Nanobody variants against a sigma-70 region 4 domain protein

The target is an RNA polymerase sigma-70 region 4 domain-containing protein from Lactobacillaceae.

Target sequence: MMPNLTYRERMTIQLLRNKRAGLQPSTQQAIANKFGLSKMYVSSIVAEKQHGKKSDEWRKKFVAYAGME

Starting nanobody, numbered sequentially along the chain: QLQLQESGPGLVKPSETLSLTCTVSGGSVSDDLILWGWIRQPPGKGLEWIGHILVGALTRYNPSLENRVTISVDTSKNQFSLKLSSVTAADTAVYYCARWDLYRRGSVEYLFDYRGQGTLVTVSS

Folding the sequences together gives this model.
Amino acid sequence: MMPNLTYRERMTIQLLRNKRAGLQPSTQQAIANKFGLSKMYVSSIVAEKQHGKKSDEWRKKFVAYAGME
Amino acid sequence: QLQLQESGPGLVKPSETLSLTCTVSGGSVSDDLILWGWIRQPPGKGLEWIGHILVGALTRYNPSLENRVTISVDTSKNQFSLKLSSVTAADTAVYYCARWDLYRRGSVEYLFDYRGQGTLVTVSS
Repeated sequence: MMPNLTYRERMTIQLLRNKRAGLQPSTQQAIANKFGLSKMYVSSIVAEKQHGKKSDEWRKKFVAYAGME
Repeated sequence: QLQLQESGPGLVKPSETLSLTCTVSGGSVSDDLILWGWIRQPPGKGLEWIGHILVGALTRYNPSLENRVTISVDTSKNQFSLKLSSVTAADTAVYYCARWDLYRRGSVEYLFDYRGQGTLVTVSS
């Protein structure tokens, strides 16, 4: 049985799709710029190294921004 | 057209390392929207996911195997490989290399869309 993709995998794929389509965001830096966060902090949230209510909220916001057409 | 071809020894002794290579033609292992992976089917059992690699670097392994498994990519040879250490008779199976095309936008469904013909690896004294 094949597993579901993780959040980190799904975000990596979505940013790559955006890049090929000429859409933003295409990088984690673009996400950091949009929300006024450091790239390092965004990276830790995407890799699920940050836990708690605030990082859960950021992960939802990153999904919404990255998945916009 | 795309072809995946498994290669490696068909017989491996217990406690040794199983090593297989998948040669890709008609595509590139460095394609960043393709997952490259390994699955196996033990005799009389269903398919078991071993692991996969995305963008040549982001790996995930089946938790039941993860302390014994390494998947790697050789972009210069257009190949990816499987190493499974400390094998036992339970590791006897048909091994397939596989790919997953992520250009298709999709649900959370995780389905590989192409696999090789498979190679039997027997673990026996």

Nothing here is measured in a lab: every structure and every effect on binding comes from a computational prediction.

1. The way I see it, L33Q is a predicted loss for binding. Leu33 in the binder's CDR1 lies against target Leu16, Arg17 and Arg20, whereas glutamine reaches only Arg17. Binder Tyr103 also lets go of target Arg20, and binder Phe112 of target Met2. A polar amide is probably a poor match for a patch made of leucine and the aliphatic stems of arginines, so Leu33 stays.

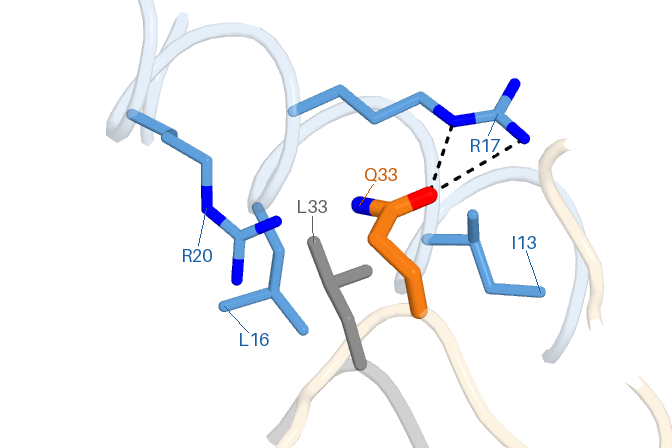
L33Q beside target Ile13, Leu16, Arg17 and Arg20, with the old side chain gray, the new one orange and the target residues blue. These views use one predicted model apiece and draw its polar contacts as dashes; the text counts only contacts that most of the models share.

2. Predicted outcome of L54R: it strongly destabilizes the complex with the target. Leu54 in CDR2 only grazes target Thr12 and Ile13, yet with arginine there the binder cannot be placed reliably. A long, charged side chain may be hard to accommodate beside this helix, but there are no trustworthy new contacts to check that against.

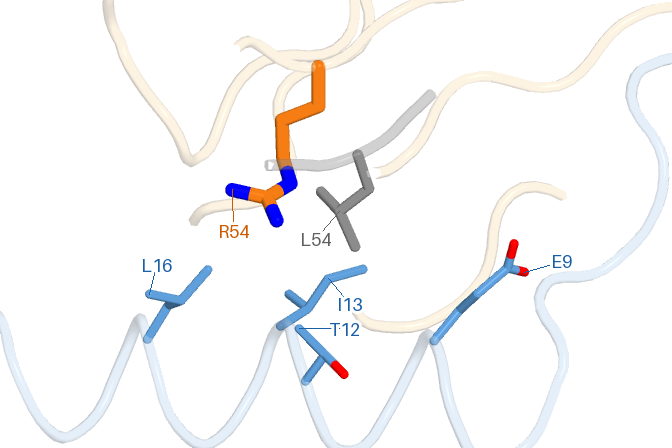
L54R with target Glu9, Thr12, Ile13 and Leu16.

3. In the L54K mutant, the binder's modelled hold on the target is weaker. Lysine trades the light contact with target Thr12 and Ile13 for an equally faint one with Leu16. Since both basic replacements lose, I infer that positive charge is unwelcome near this fairly nonpolar surface. The parent sequence keeps Leu54.

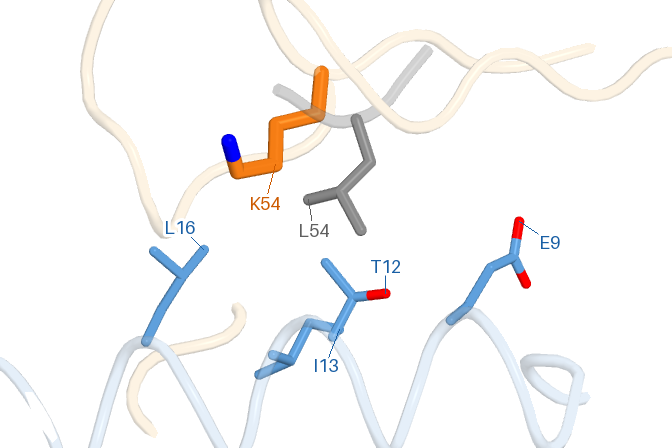
L54K near target Glu9, Thr12, Ile13 and Leu16.

4. I read Y103W as a predicted gain for binding. Tyr103 in CDR3 rests on target Arg20 and hydrogen-bonds to it. Tryptophan gives up that bond but lies against both Arg17 and Arg20, a helical turn apart. Arginines pack well on aromatic faces, and the broader indole seems worth more than the hydroxyl. Trp103 joins the parent sequence.

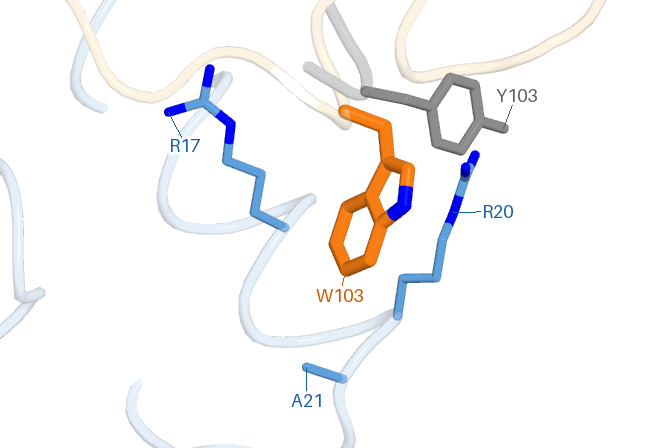
Y103W with target Arg17, Arg20 and Ala21.

5. Computed outcome of Y110V: it greatly stabilizes the complex. In the current parent sequence, Tyr110 of CDR3 leans on target Met2. Valine instead contacts target Pro3 and Leu5 and makes a main-chain hydrogen bond with Pro3. Binder Val108 now meets target Asn4 and pairs its backbone with Leu5, while binder Trp103 reaches target Ala21. The small, beta-branched residue probably lets the loop lie like a strand along the target's N-terminal segment. Val110 is carried forward.

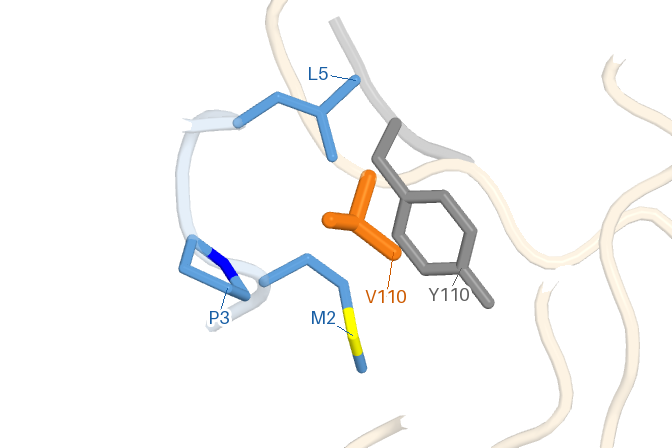
Y110V with target Met2, Pro3 and Leu5.

6. In the G106S mutant, the predicted hold on the target is essentially unchanged. Gly106 in CDR3 brushes target Arg17, while serine hydrogen-bonds to the target's last residue, Glu69. A bond to a presumably mobile chain end may offer little over a bond to water. The change is not kept.

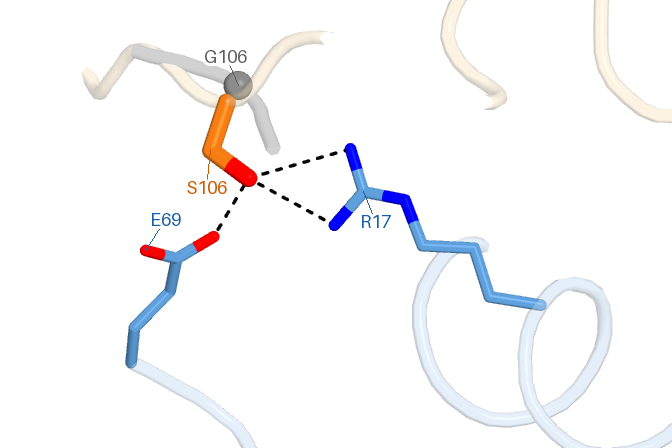
G106S with target Arg17 and Glu69.

7. The way I see it, W100D is a large predicted loss for binding. Trp100 in CDR3 sits against target Leu5, whereas aspartate finds no lasting partner, and binder Trp103 slips off target Ala21. New packing by binder Leu33, Leu47 and Leu54 does not compensate. I suspect the cost comes from putting a short, charged group in a hydrophobic spot at the base of the loop.

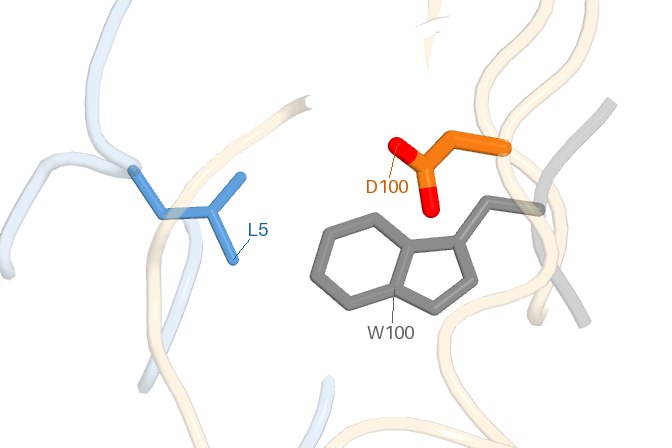
W100D with target Leu5.

8. Predicted outcome of W100M/E109Y: the complex is about as stable as before. In CDR3, Met100 loses the contact with target Leu5, and Tyr109 skims target Pro3, Asn4 and Leu5 where glutamate rested on Met2. Binder Val108 also leaves target Asn4. This suggests that aspartate's trouble at position 100 goes beyond losing Leu5, although the two changes here could be offsetting each other. Neither is kept.

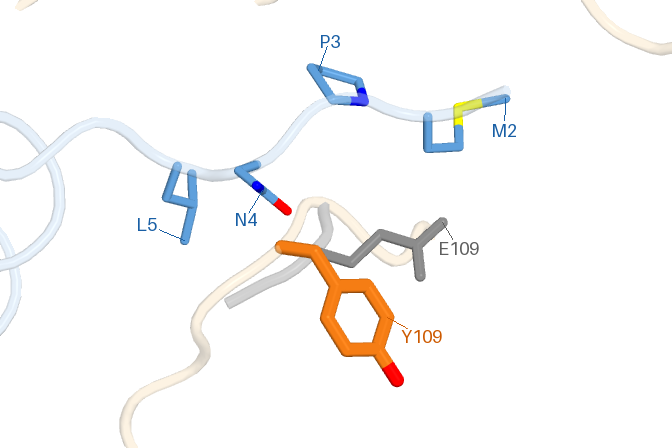
E109Y with target Met2, Pro3, Asn4 and Leu5.

9. In the L102H mutant, the binder's computed hold is much weaker. Leu102 in CDR3 presses on target Ile13 and makes a backbone hydrogen bond to Arg17. Histidine loses both and meets target Leu5 in a shifted pose, where binder Trp100 leaves Leu5 and binder Trp103 leaves target Arg20 and Ala21. The flat, polar ring apparently cannot stand in for an aliphatic group against Ile13.

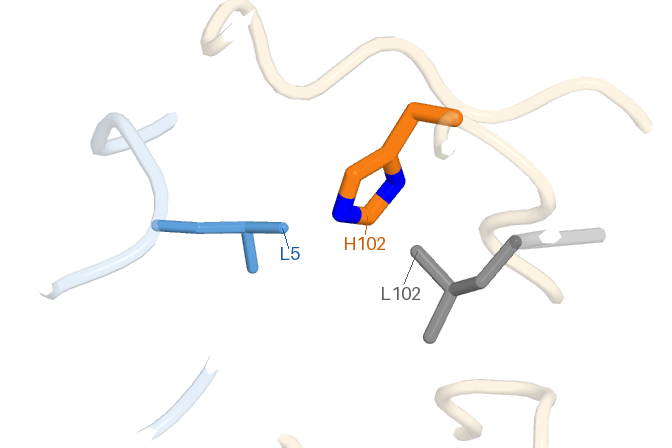
L102H with target Leu5, the old binder laid onto the new pose.

10. To my eye, R105S is a non-event for predicted binding. Arg105 in CDR3 makes only glancing contact with target Arg17 and Glu69. With serine, binder residues 105 and 103 both form backbone hydrogen bonds to Arg17, but Trp103 loses target Ala21. These small shifts may cancel, and the parent sequence stays as it is.

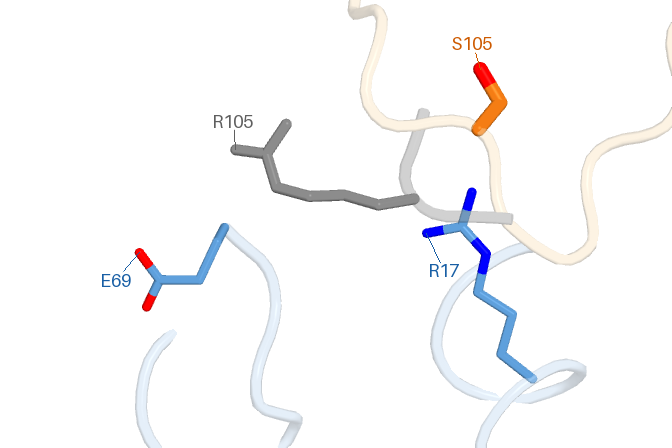
R105S with target Arg17 and Glu69.

11. Modelled outcome of L58F/R105S: it stabilizes the complex. Leu58 in CDR2 covers target Arg8, Glu9 and Thr12, and phenylalanine moves that coverage to Glu9, Thr12 and Ile13. Binder Ser105 again makes its backbone bond to target Arg17, and binder Val108 picks up target Arg10. Because R105S alone is neutral in the same parent sequence, the gain likely depends on Phe58, perhaps through its reach to the hydrophobic Ile13. Both changes go forward.

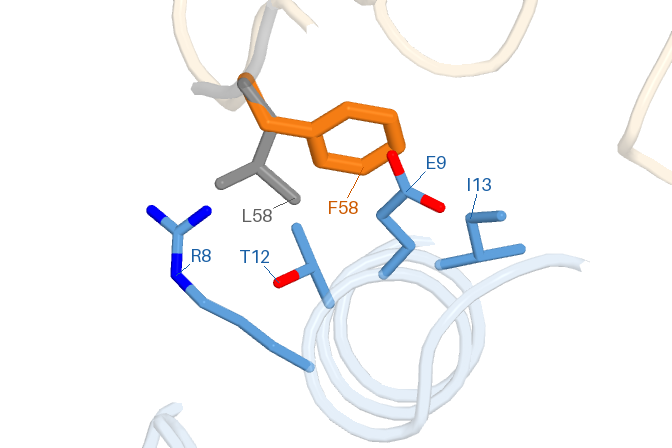
L58F with target Arg8, Glu9, Thr12 and Ile13.

12. In the A57Y/W103Q mutant, the hold on the target is predicted to be weaker. Ala57 in CDR2 hardly reaches target Arg8 and Thr12, while tyrosine lies on Thr12 and Leu16 and adds a backbone hydrogen bond to Arg8. Binder Gln103, however, replaces the indole's packing across target Arg17, Arg20 and Ala21 with a hydrogen bond to Arg20. The missing aromatic surface is a plausible cause, but this pair does not separate the two effects.

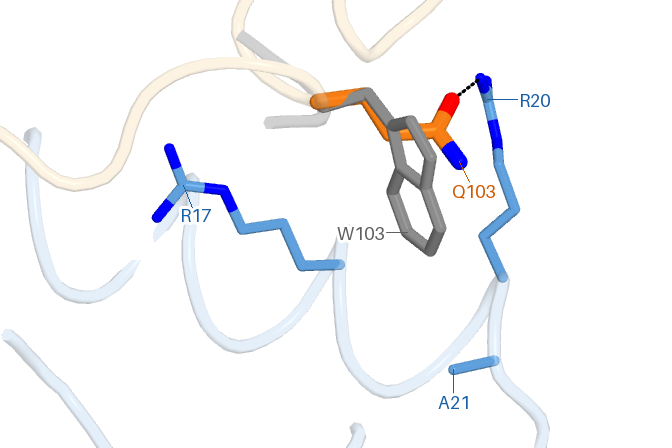
W103Q with target Arg17, Arg20 and Ala21.

13. I read L102Y/E109Y as a large predicted loss for binding. Binder Tyr102 still touches target Ile13 but spreads onto Leu5 and Arg10 and drops the backbone bond to Arg17. Binder residue 109 moves from target Met2 to Arg10, and binder Val110 loses its backbone bond and packing with the target's N-terminal segment. The two rings may crowd CDR3 out of position, though neither can be blamed alone.

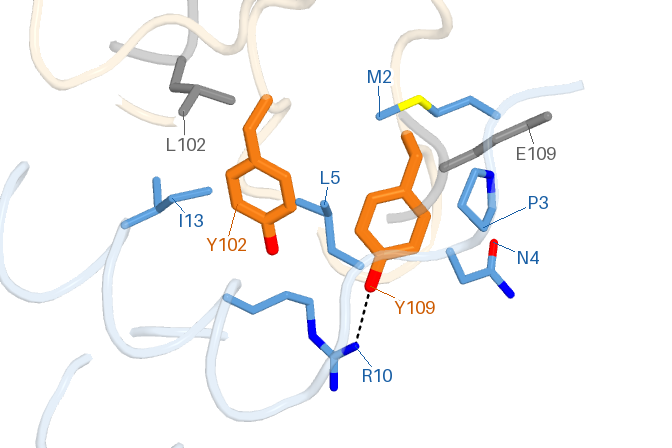
L102Y/E109Y with target Met2, Pro3, Asn4, Leu5, Arg10 and Ile13.

14. Predicted outcome of F58W/S107P: it strongly destabilizes the complex. Binder Trp58 covers the same target residues as phenylalanine, and Pro107 in CDR3 loses only serine's faint touch on target Leu5. The larger differences lie elsewhere: framework Ile39 and Leu47 release target Met2 and Met1, and binder His52 trades its hydrogen bond to target Glu9 for contact with Met2. Either the bulkier ring or proline's constrained backbone could be displacing the target's N-terminus.

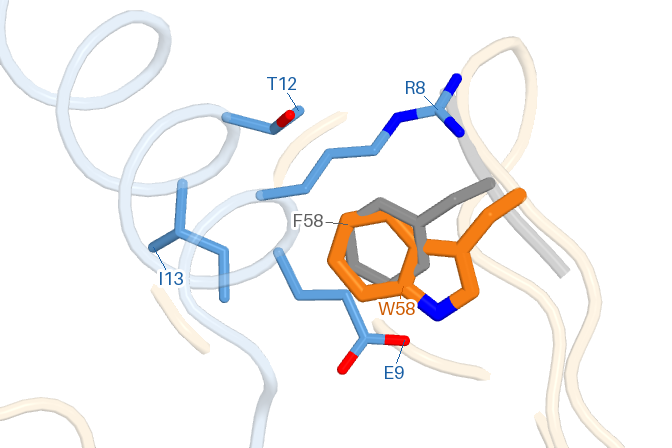
F58W with target Arg8, Glu9, Thr12 and Ile13.

15. In the W103Y/V110F mutant, the binder's expected hold is far weaker. Binder Tyr103 retreats to target Arg20, and binder Phe110 sits on target Met2 instead of Pro3 and Leu5. The backbone bonds from binder residues 105, 108 and 110 all disappear. This largely undoes mutants 4 and 5, so both changes probably contribute. Phenylalanine sits much as tyrosine does at 110, which points to ring bulk as the difficulty there.

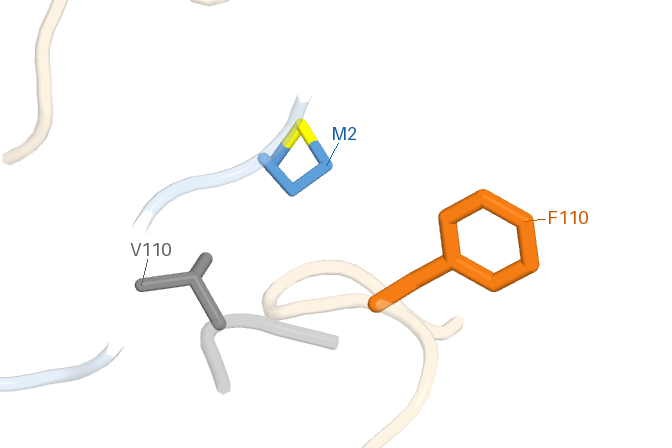
V110F with target Met2, the old binder laid onto the new pose.

16. The way I see it, G106S in the current parent sequence is a non-event for predicted binding. Neither glycine nor serine keeps a steady contact with the target, and the earlier bond to target Glu69 does not recur. This CDR3 position appears peripheral, and Gly106 stays.

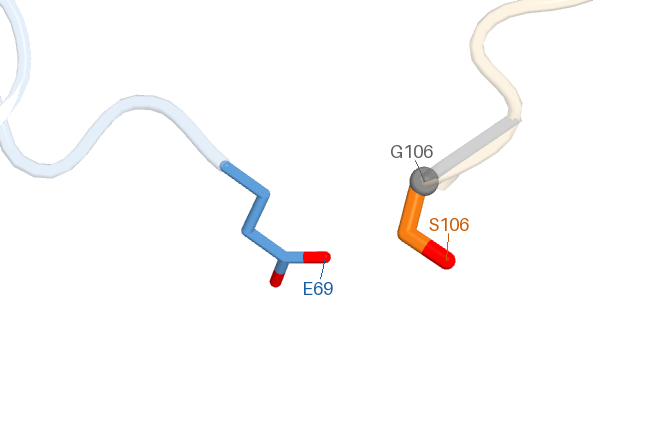
G106S with target Glu69.

17. Computed outcome of R60W/W103Y: it greatly destabilizes the complex. Arg60 in CDR2 forms a salt bridge with target Glu9, hydrogen-bonds to the Asn4 backbone and lies against Thr6. Tryptophan touches target Leu5 and Glu9 and hydrogen-bonds to the latter, but cannot pair with its charge. Binder Tyr103 misses target Ala21, and binder Ile39, Leu47 and His52 lose their respective links to target Met2, Met1 and Glu9. Losing arginine's polar network probably adds to the cost of the smaller ring at 103, though R60W is not tested alone.

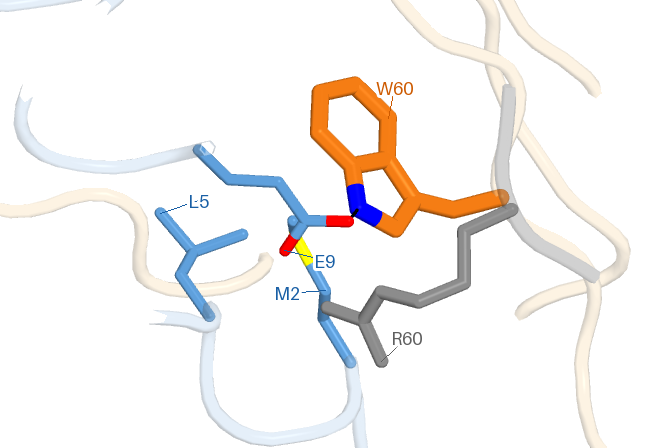
R60W with target Met2, Leu5 and Glu9, the old binder laid onto the new pose.

18. In the L102V mutant, the modelled hold on the target is about the same. Valine preserves both the packing on target Ile13 and the backbone bond to Arg17, and binder Trp103 adds its own backbone bond to that arginine. A shorter aliphatic side chain seems sufficient, but it brings no clear advantage and is not kept.

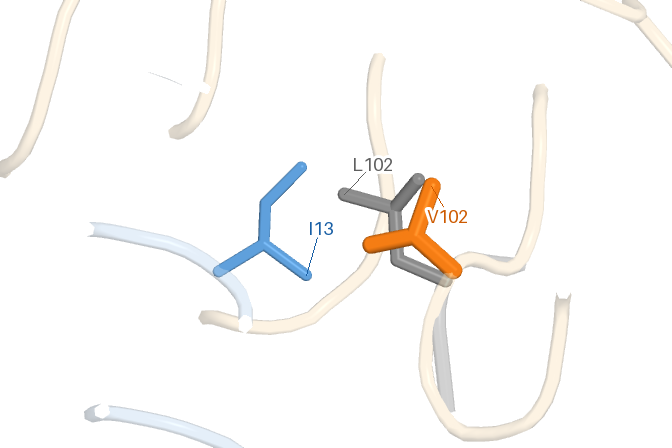
L102V with target Ile13.

19. I read L102I as a non-event for predicted binding. Isoleucine keeps leucine's contacts with target Ile13 and Arg17, and binder Trp103 gains the same backbone bond as with valine. The position seems to care more about aliphatic character than about where the side chain branches. Leu102 remains.

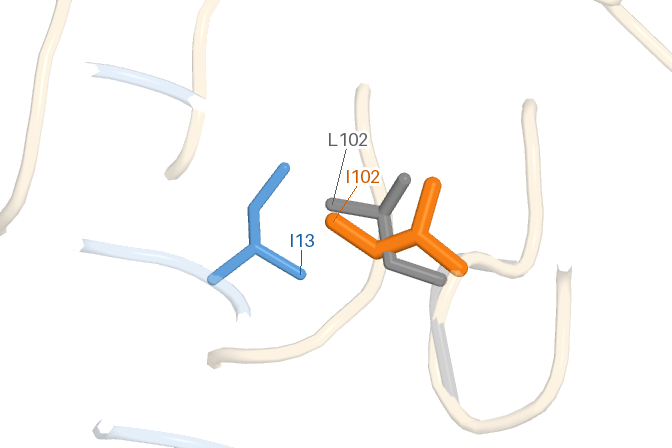
L102I with target Ile13.

The best design overall is mutant 11, which carries L58F/Y103W/R105S/Y110V. It is predicted to bind far better than the starting nanobody, and its interface is modelled with confidence.

Final sequence: QLQLQESGPGLVKPSETLSLTCTVSGGSVSDDLILWGWIRQPPGKGLEWIGHILVGAFTRYNPSLENRVTISVDTSKNQFSLKLSSVTAADTAVYYCARWDLWRSGSVEVLFDYRGQGTLVTVSS

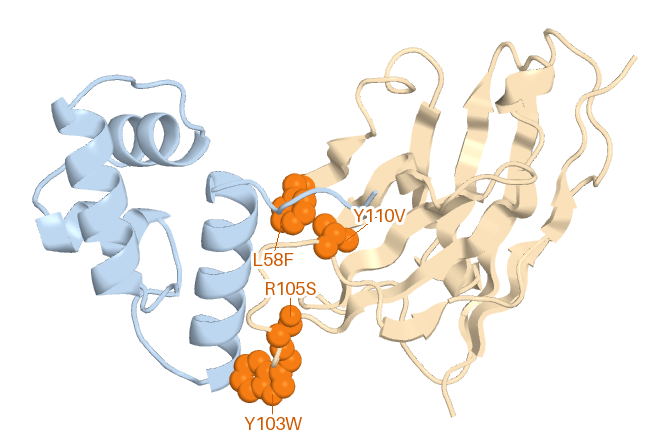
The whole final complex, with the target pale blue, the binder pale orange and the side chains that differ from the start as orange spheres.

The predictions favor a binder that holds both the target's N-terminal segment and the helix that follows it. Along the segment, they favor a compact valine at binder position 110, which goes with main-chain pairing of binder Val108 and Val110 to target Leu5 and Pro3. Binder Ile39, Leu47, Trp49 and Phe112 gather around the target's first residues. Position 100 appears to need a sizeable nonpolar side chain, either tryptophan or possibly methionine.

Along the helix, the favored arrangement has binder Arg60 and His52 as polar partners for target Glu9, with binder Phe58 and an aliphatic residue at 102 (leucine, valine or isoleucine) against target Ile13. Farther on, binder Leu33 and a broad Trp103 cover target Arg17 and Arg20, while binder Asp31 and Asp32 pair with the charge of Arg20. Binder positions 105 and 106 accept serine with little predicted effect.

In the binder, the predictions argue against positive charge at 54, aspartate at 100, glutamine at 33, and rings at 102 or 110. Tryptophan at 58 or 60, proline at 107 and the A57Y/W103Q combination are also suspect, though that evidence comes only from double mutants. Several mutants add contacts and still lose, so a new contact looks most useful when it leaves the backbone pairing and the main packing on the helix intact.